Side-chain swaps in a minibinder against a Flavobacterium outer membrane beta-barrel protein

The binder covered a mixed surface on its target, a Flavobacterium outer membrane protein with a beta-barrel domain: a largely hydrophobic N-terminal helix, nonpolar and aromatic side chains on the barrel strands, and a cluster of charged residues.

Target sequence: MKKLLLLFSISLGFAANAQSDRLIGVHFGAPVGDAADISTLNFGVDCAVLFYVTDEFYAGASGAFTRFVGKEVAHEFGSSKIESFNFIYLAGSAEYSFDKLFAVVDLGYAFCSGNTDLGMTGLYYQPKIGYHIIEGLDIHIGYKSFLLGGQNIGAFGGGLSYRY

Starting binder, 88 residues in three helices: AKEYIDSQQAEFDFMRSAILYFAADDSLSDAERGILGITIFVFILAFSDFFELKLVYEEAGGEEAAEAYLAELEERRERRRRKRLGLN

Structure prediction before any mutation:
């Protein structure tokens, strides 16, 4: 595992030297569905490298870290807090641009830590819709989904990205 | 252009060898194979322009044709920038 993550990281480094768009950003969201029963807030950081395929279509890869803050659950004698948990995730990414609007689909793999009940690995996908506010600055909304342990851990939210 | 092509060839050869090493490893998990697949996807995308540049250099017109191709790559980047800003 560690050697493969290193290889992926090296490939992103070579990719950043190519004719590519490079993105770094932050994201936040509200857990939804089954995730809303165990978490109250989602936030994290992300990066991506996207390559020209046509004037409208870019493809590449992304990586991110995200945290789901554990929910406090009331019960008969008080409350207890569900442990917070994290994902590191890596994906292939495809972006379609239409003037100042763009759409992205991420599809890849995620690795969970901090809560052993969720399992250790799973699938990740995220559709996004975004907008180029000004030079270099993007905003987006999206739905993150992590499929692991027979569960769908989802969050609806958005983020800010610097594109250079 | 010849110096750039030689530098990219070295990076390509390194990445190819590493990918083949992991592809031959029978002990990778499904998640590890997925990461390798994404890495291969990035590899193909990152070196696609390199392959075209090398073809242009070797088959079409040497240094002059290769420099024209590199200029086209910069124009693609500028077109994307103008489009994102709503400039035509």
């Amino acid at each position: 595992m560690k050697k493969l993550l290193l290889l992926f990281s090296i490939s992103l480094g070579f990719a950043a030297n190519a004719q590519s768009d490079r993105l770094i950003g932050v994201h936040f969201g509200a857990p939804v569905g089954d995730a809303a029963d165990i978490s109250t807030l989602n936030f994290g950081v992300d990066c991506a490298v996207l390559f020209y395929v046509t004037d409208e279509f870019y493809a590449g890869a992304s990586g991110a870290f995200t945290r789901f803050v554990g929910k406090e659950v009331a019960h008969e004698f008080g409350s207890s807090k569900i442990e917070s948990f994290n994902f590191i995730y890596l994906a292939g990414s495809a972006e379609y641009s239409f003037d100042k609007l763009f759409a992205v689909v991420d599809l890849g793999y995620a690795f969970c830590s901090g809560n052993t009940d969720l399992g250790m690995t799973g699938l990740y996908y995220q559709p996004k819709i975004g907008y180029h506010i000004i030079e270099g600055l993007d905003i987006h909304i999206g739905y993150k989904s992590f499929l692991l342990g027979g569960q769908n851990i989802g969050a609806f939210g958005g983020g800010l990205s610097y594109r250079y | 252009a010849k110096e750039y092509i030689d530098s990219q060839q070295a990076e390509f050869d390194f990445m190819r060898s590493a990918i083949l090493y992991f592809a031959a490893d029978d002990s990778l998990s499904d998640a590890e194979r997925g990461i390798l697949g994404i890495t291969i996807f990035v590899f193909i995308l990152a070196f696609s322009d390199f392959f075209e540049l090398k073809l242009v250099y070797e088959e079409a017109g040497g240094e002059e044709a290769a420099e024209a191709y590199l200029a086209e790559l910069e124009e693609r980047r500028e077109r994307r920038r103008r489009k994102r800003l709503g400039l035509n």

All structures and effects on binding were a computational model's plausible guesses, and none was measured.

Binder helix 1 lay along the target helix, helix 2 touched both that helix and the barrel, and arginine-rich helix 3 faced target D21, D55, E56 and E135. Each variant was compared with the reference, meaning the best design up to that point. All swaps were in the binder.

The E32R+K83F swaps reduced predicted affinity for the target. Binder E32 had hydrogen-bonded to the backbone of target M1 and touched L4, while binder K83 had formed a salt bridge with target E56. The variant could not be placed reliably, so disruption of these polar contacts was only a possible cause. The starting design remained the reference.

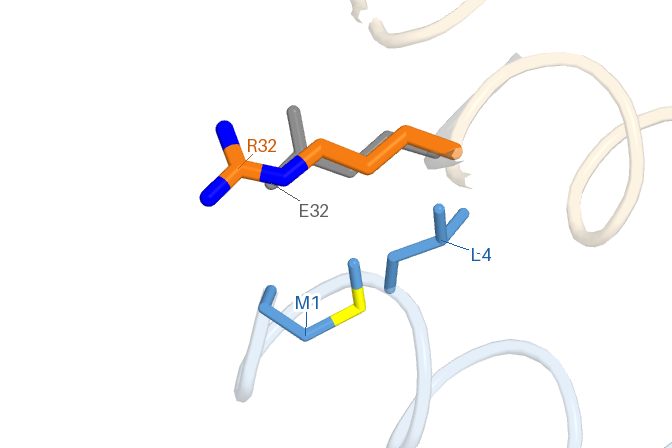
E32R is shown near target M1 and L4, with the old side chain gray, the new one orange and target residues blue. Here and below, any dashes link polar atoms that lie close in one sampled model; the discussion ignores those that don't recur across predictions.

With F12L+I35V+T39N present, the binder's hold was predicted to tighten. Binder N39 kept threonine's contact with target L7, reached F8 and hydrogen-bonded to S11, suggesting that an amide suited this hydroxyl amid nonpolar neighbors. The smaller binder V35 lost target L4 but retained L90 and F111, and position 12 had no stable partner before or after. No swap was isolated, and all three entered the reference.

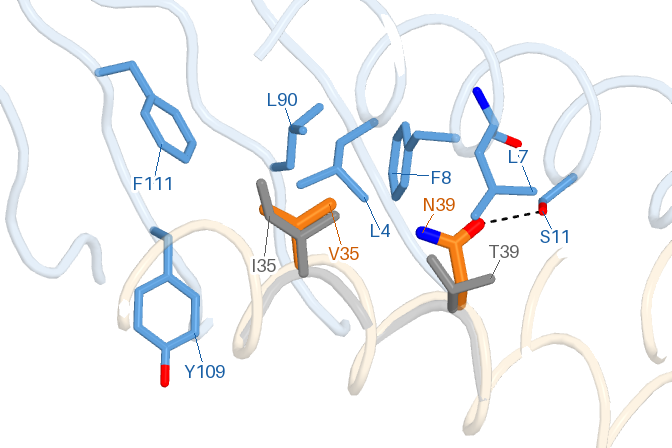
I35V and T39N are shown with target L4, L7, F8, S11, L90, Y109 and F111.

Relative to the reference, E11V+F22Y seemed to leave modeled complex formation about the same. Binder V11 still touched target F14 but lost glutamate's hydrogen bond to N17. Binder Y22 stayed against target K3 and L7, trading L4 for a hydrogen bond to the K3 backbone. Gains and losses may have balanced, and neither swap was kept.

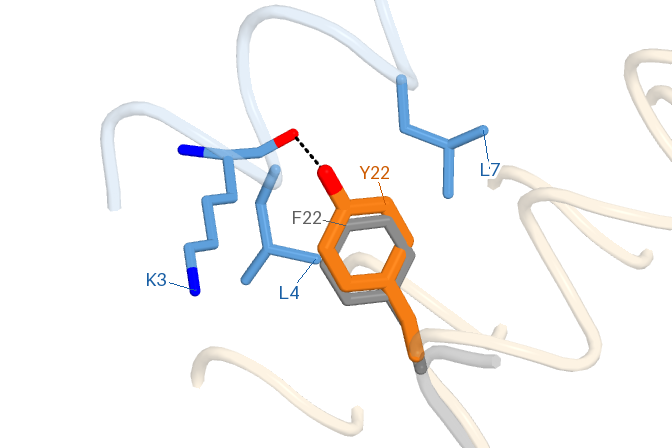
F22Y is shown beside target K3, L4 and L7.

A31M+R79W probably left the binder attached more tightly, according to the prediction. Binder M31 extended alanine's contacts with target F111 and T121 to Y109 and G122, as a long, flexible side chain can on an aromatic patch. Binder W79 rested against target D55, replacing a salt bridge. Either swap could have helped by burying more surface, and both were carried forward.

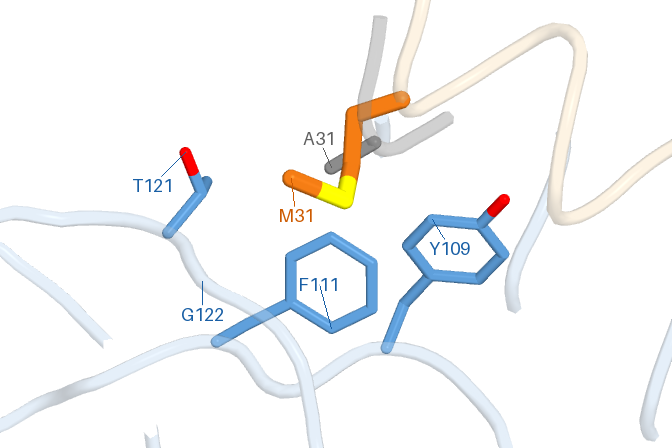
A31M is shown with target Y109, F111, T121 and G122.

The modeled complex suggested that M15Q+M31A+V35I+R81I tightened binding versus the reference. Two swaps were reversions: binder A31 gave up target G122, and binder I35 touched target L90 and F111 rather than L90 and Y109. Binder Q15 only grazed the target helix, where methionine had leaned on S11 and F14, and binder I81 touched target E135 without the former salt bridge. These contacts did not readily explain the gain. All four swaps were adopted.

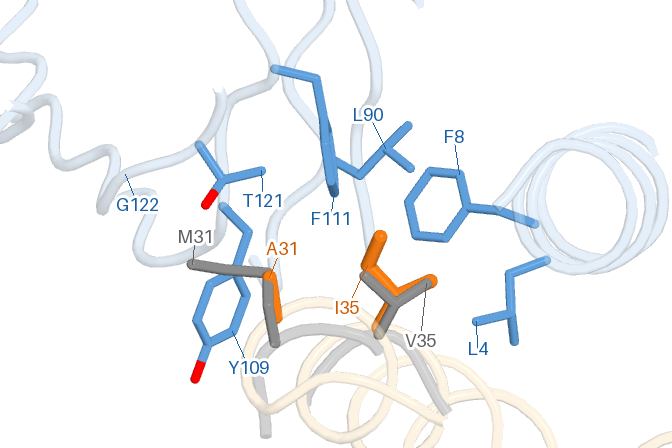
V35I and M31A are shown with target L4, F8, L90, Y109, F111, T121 and G122.

The L20K+W79R swaps greatly reduced predicted affinity and were discarded. Binder W79 had lain against target D55, but the restored arginine found no lasting partner, and the salt bridge from binder K83 to target D99 also disappeared. Position 20 had no stable target contact in either form, so any cost of lysine there was presumably indirect.

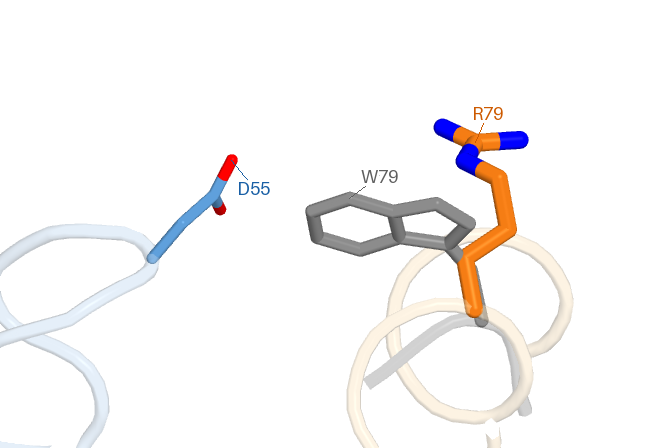
W79R is shown beside target D55.

With I38V+E74Q present, the binder's hold was expected to loosen, and the reference stood. Binder V38 kept target A91 and added L90, while binder Q74 lost a marginal contact with target A18. Valine may have filled the space over the barrel less completely, although the contacts themselves gave no clear reason.

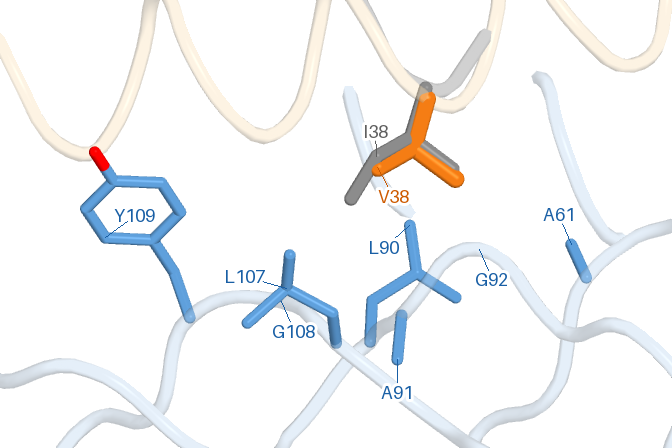
I38V is shown among target A61, L90, A91, G92, L107, G108 and Y109.

Relative to the reference, A18Q+R33K+S48A seemed to disfavor modeled complex formation. Binder Q18 reached target I10, which alanine had not, while positions 33 and 48 remained without consistent target partners. The interface thus left the decline unexplained, and the swaps were dropped.

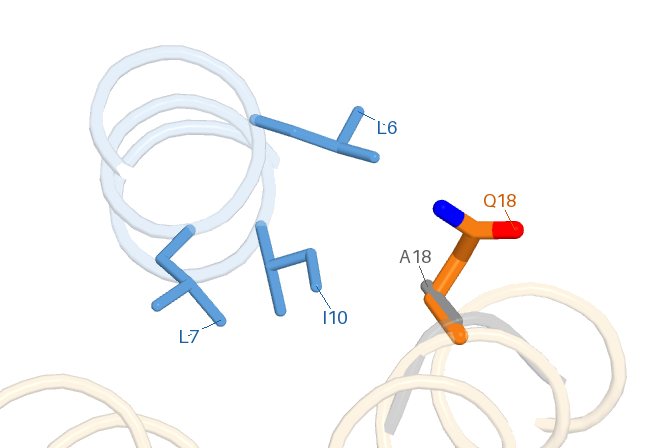
A18Q is shown with target L6, L7 and I10.

Q8F+E11W+G34M+W79K probably left the binder attached far less tightly, as computed, and was rejected. In place of faint contacts, binder F8 and W11 both settled against target F14, and binder M34 reached target V45 and F65. Binder K79 lost target D55. The whole binder shifted, separating its A31 from target Y109 and F111 and its I35 from target L90. Added bulk may have displaced helix 2.

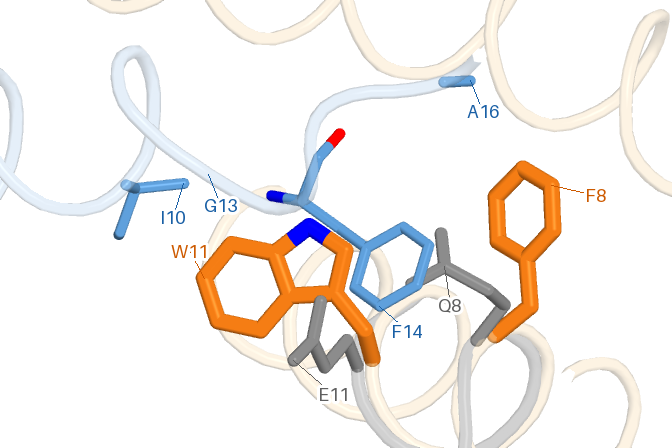
E11W and Q8F are shown near target I10, G13, F14 and A16, with the old binder laid onto the new pose.

The modeled complex suggested that F22H+R84M loosened binding sharply versus the reference. Binder F22 had covered target K3, L4 and L7, whereas the smaller, more polar histidine merely brushed L7. Binder M84 stayed near target Y58 and H132 but lost arginine's salt bridge to D21 and hydrogen bond to Y58. Either loss could have mattered, and neither swap was retained.

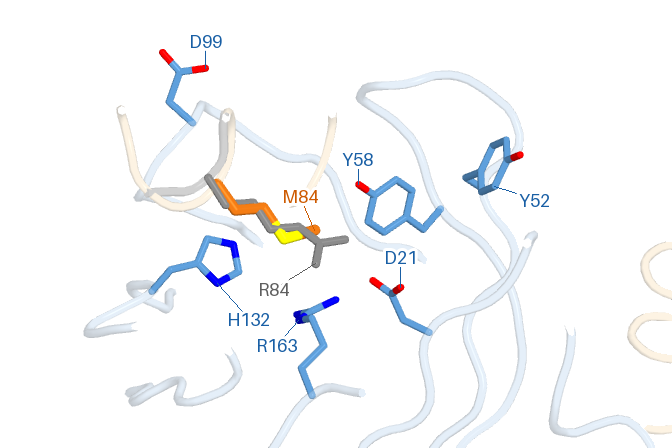
R84M is shown with target D21, Y52, Y58, D99, H132 and R163.

The I38Y+R80K swaps greatly reduced predicted affinity and were set aside. Binder I38 had sat on target A91, and binder R80 had touched target Y52 while pairing with D55. No dependable arrangement emerged for the variant. Tyrosine may have been too large to fit against the barrel, or lysine a poor substitute for arginine's flat, charged group.

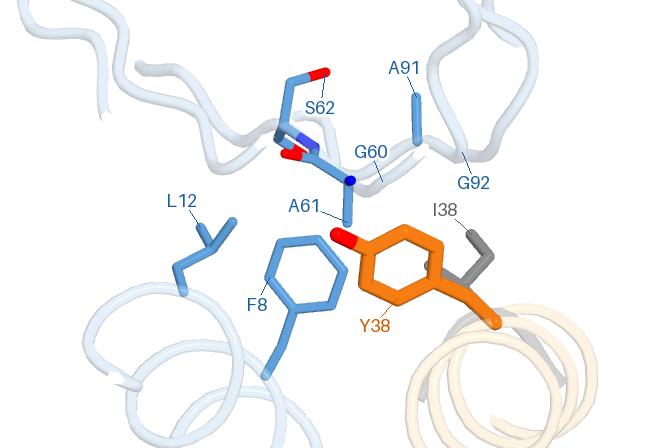
I38Y is shown near target F8, G60, A61, A91 and G92, with the variant laid onto the earlier design's pose.

With A18Q+I44N present, the binder's hold was predicted to tighten, and both swaps joined the reference. Binder Q18 again gained target I10, while position 44 had no persistent target contact as either residue. Because A18Q had also appeared in a poorer variant of the same reference, the accompanying swaps evidently made the difference, for reasons the contacts did not reveal.

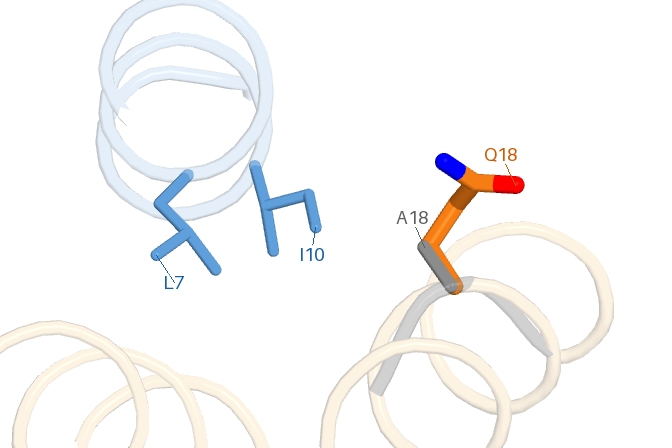
A18Q is shown beside target L7 and I10.

Relative to the reference, F22I+R84Y seemed to disfavor modeled complex formation strongly. Binder I22 kept target L6 and L7 but lost K3 and I10. Binder Y84 hydrogen-bonded to the backbone of target D55 and K100, giving up D21 and Y58, and binder R77 lost hydrogen bonds to target S20 and Y52. The new bonds apparently did not compensate, and the reference was unchanged.

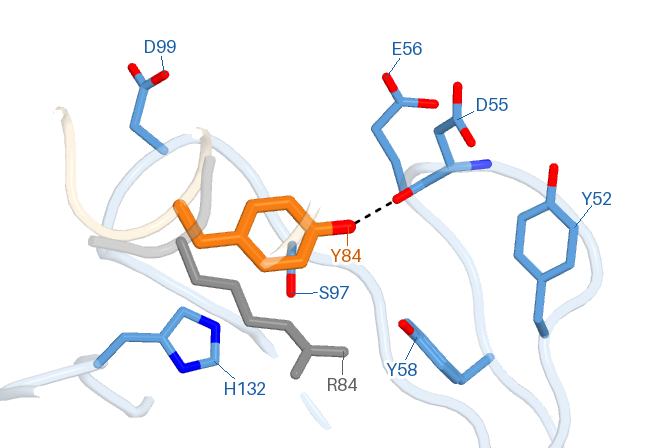
R84Y is shown with target Y52, D55, E56, Y58, S97, D99 and H132.

Q15S+F22K+A46M probably left the binder attached much less tightly in the prediction, and was not kept. Binder K22 touched only target L4, abandoning the K3, L6, L7 and I10 patch. Binder S15 made fainter contact with target I10 and F14 than glutamine had, while binder M46 retained target F14 and F51. Losing the ring at position 22 was a plausible cause, though not an isolated one.

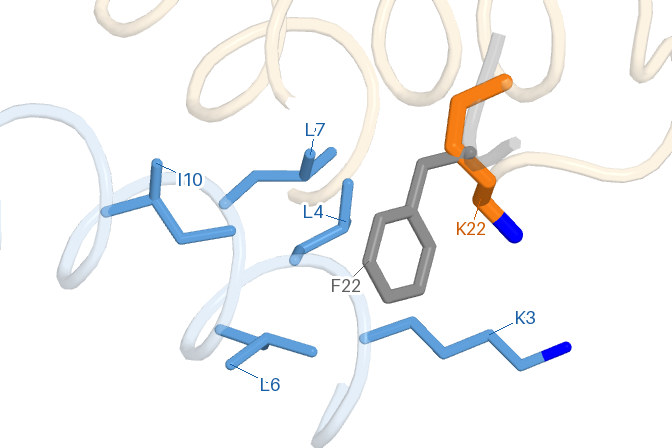
F22K is shown with target K3, L4, L6, L7 and I10.

The modeled complex suggested that E11D+D25P loosened binding greatly versus the reference, which stayed in place. Binder position 11 only skimmed target F14 before and after. Proline removed the salt bridge from binder D25 to target K3 and may also have strained its loop, making it the likelier contributor.

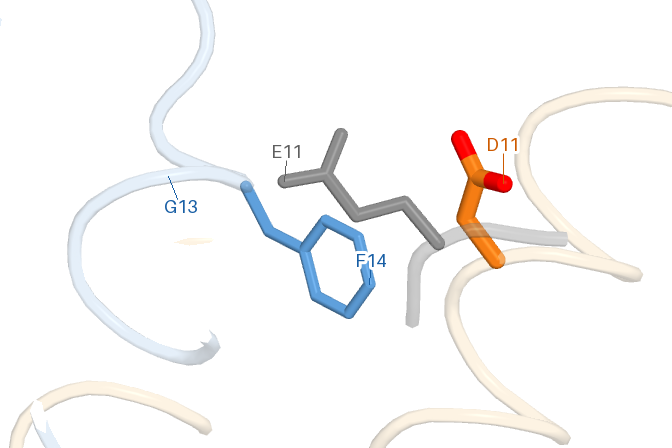
E11D is shown beside target G13 and F14.

The best design overall carried F12L+M15Q+A18Q+T39N+I44N+R79W+R81I. It was predicted to bind far better than the start, through a confidently modeled interface.

Final sequence: AKEYIDSQQAELDFQRSQILYFAADDSLSDAERGILGINIFVFNLAFSDFFELKLVYEEAGGEEAAEAYLAELEERREWRIRKRLGLN

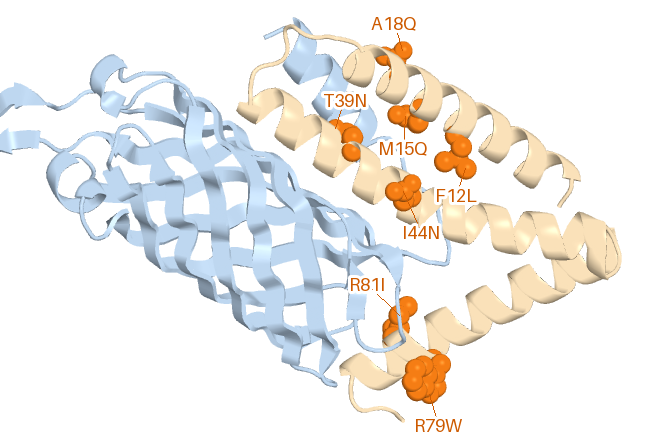
The whole final complex is shown with the target pale blue, the binder pale orange and side chains that differ from the start as orange spheres.

Because swaps always came in groups, preferences at single positions remained inferences. Along the target helix, the predictions favored a large aromatic residue at binder position 22, an acidic D25 opposite target K3, and amides at 15, 18 and 39 near target I10, S11 and F14. Against the barrel, they favored a nonpolar helix 2 face, with alanine or methionine at 31, isoleucine or valine at 35 and isoleucine at 38, alongside the unvaried F41, V42 and L45. On helix 3, they favored retaining R77, R80 and R84 for target D21, D55, Y52 and Y58, together with binder W79 and I81. The changes to avoid, judging by the variants predicted to bind worse, included histidine, isoleucine or lysine at 22, proline at 25, charge reversal at 32, added bulk at 34 or 38, a basic residue in place of W79, and loss of arginine at 84.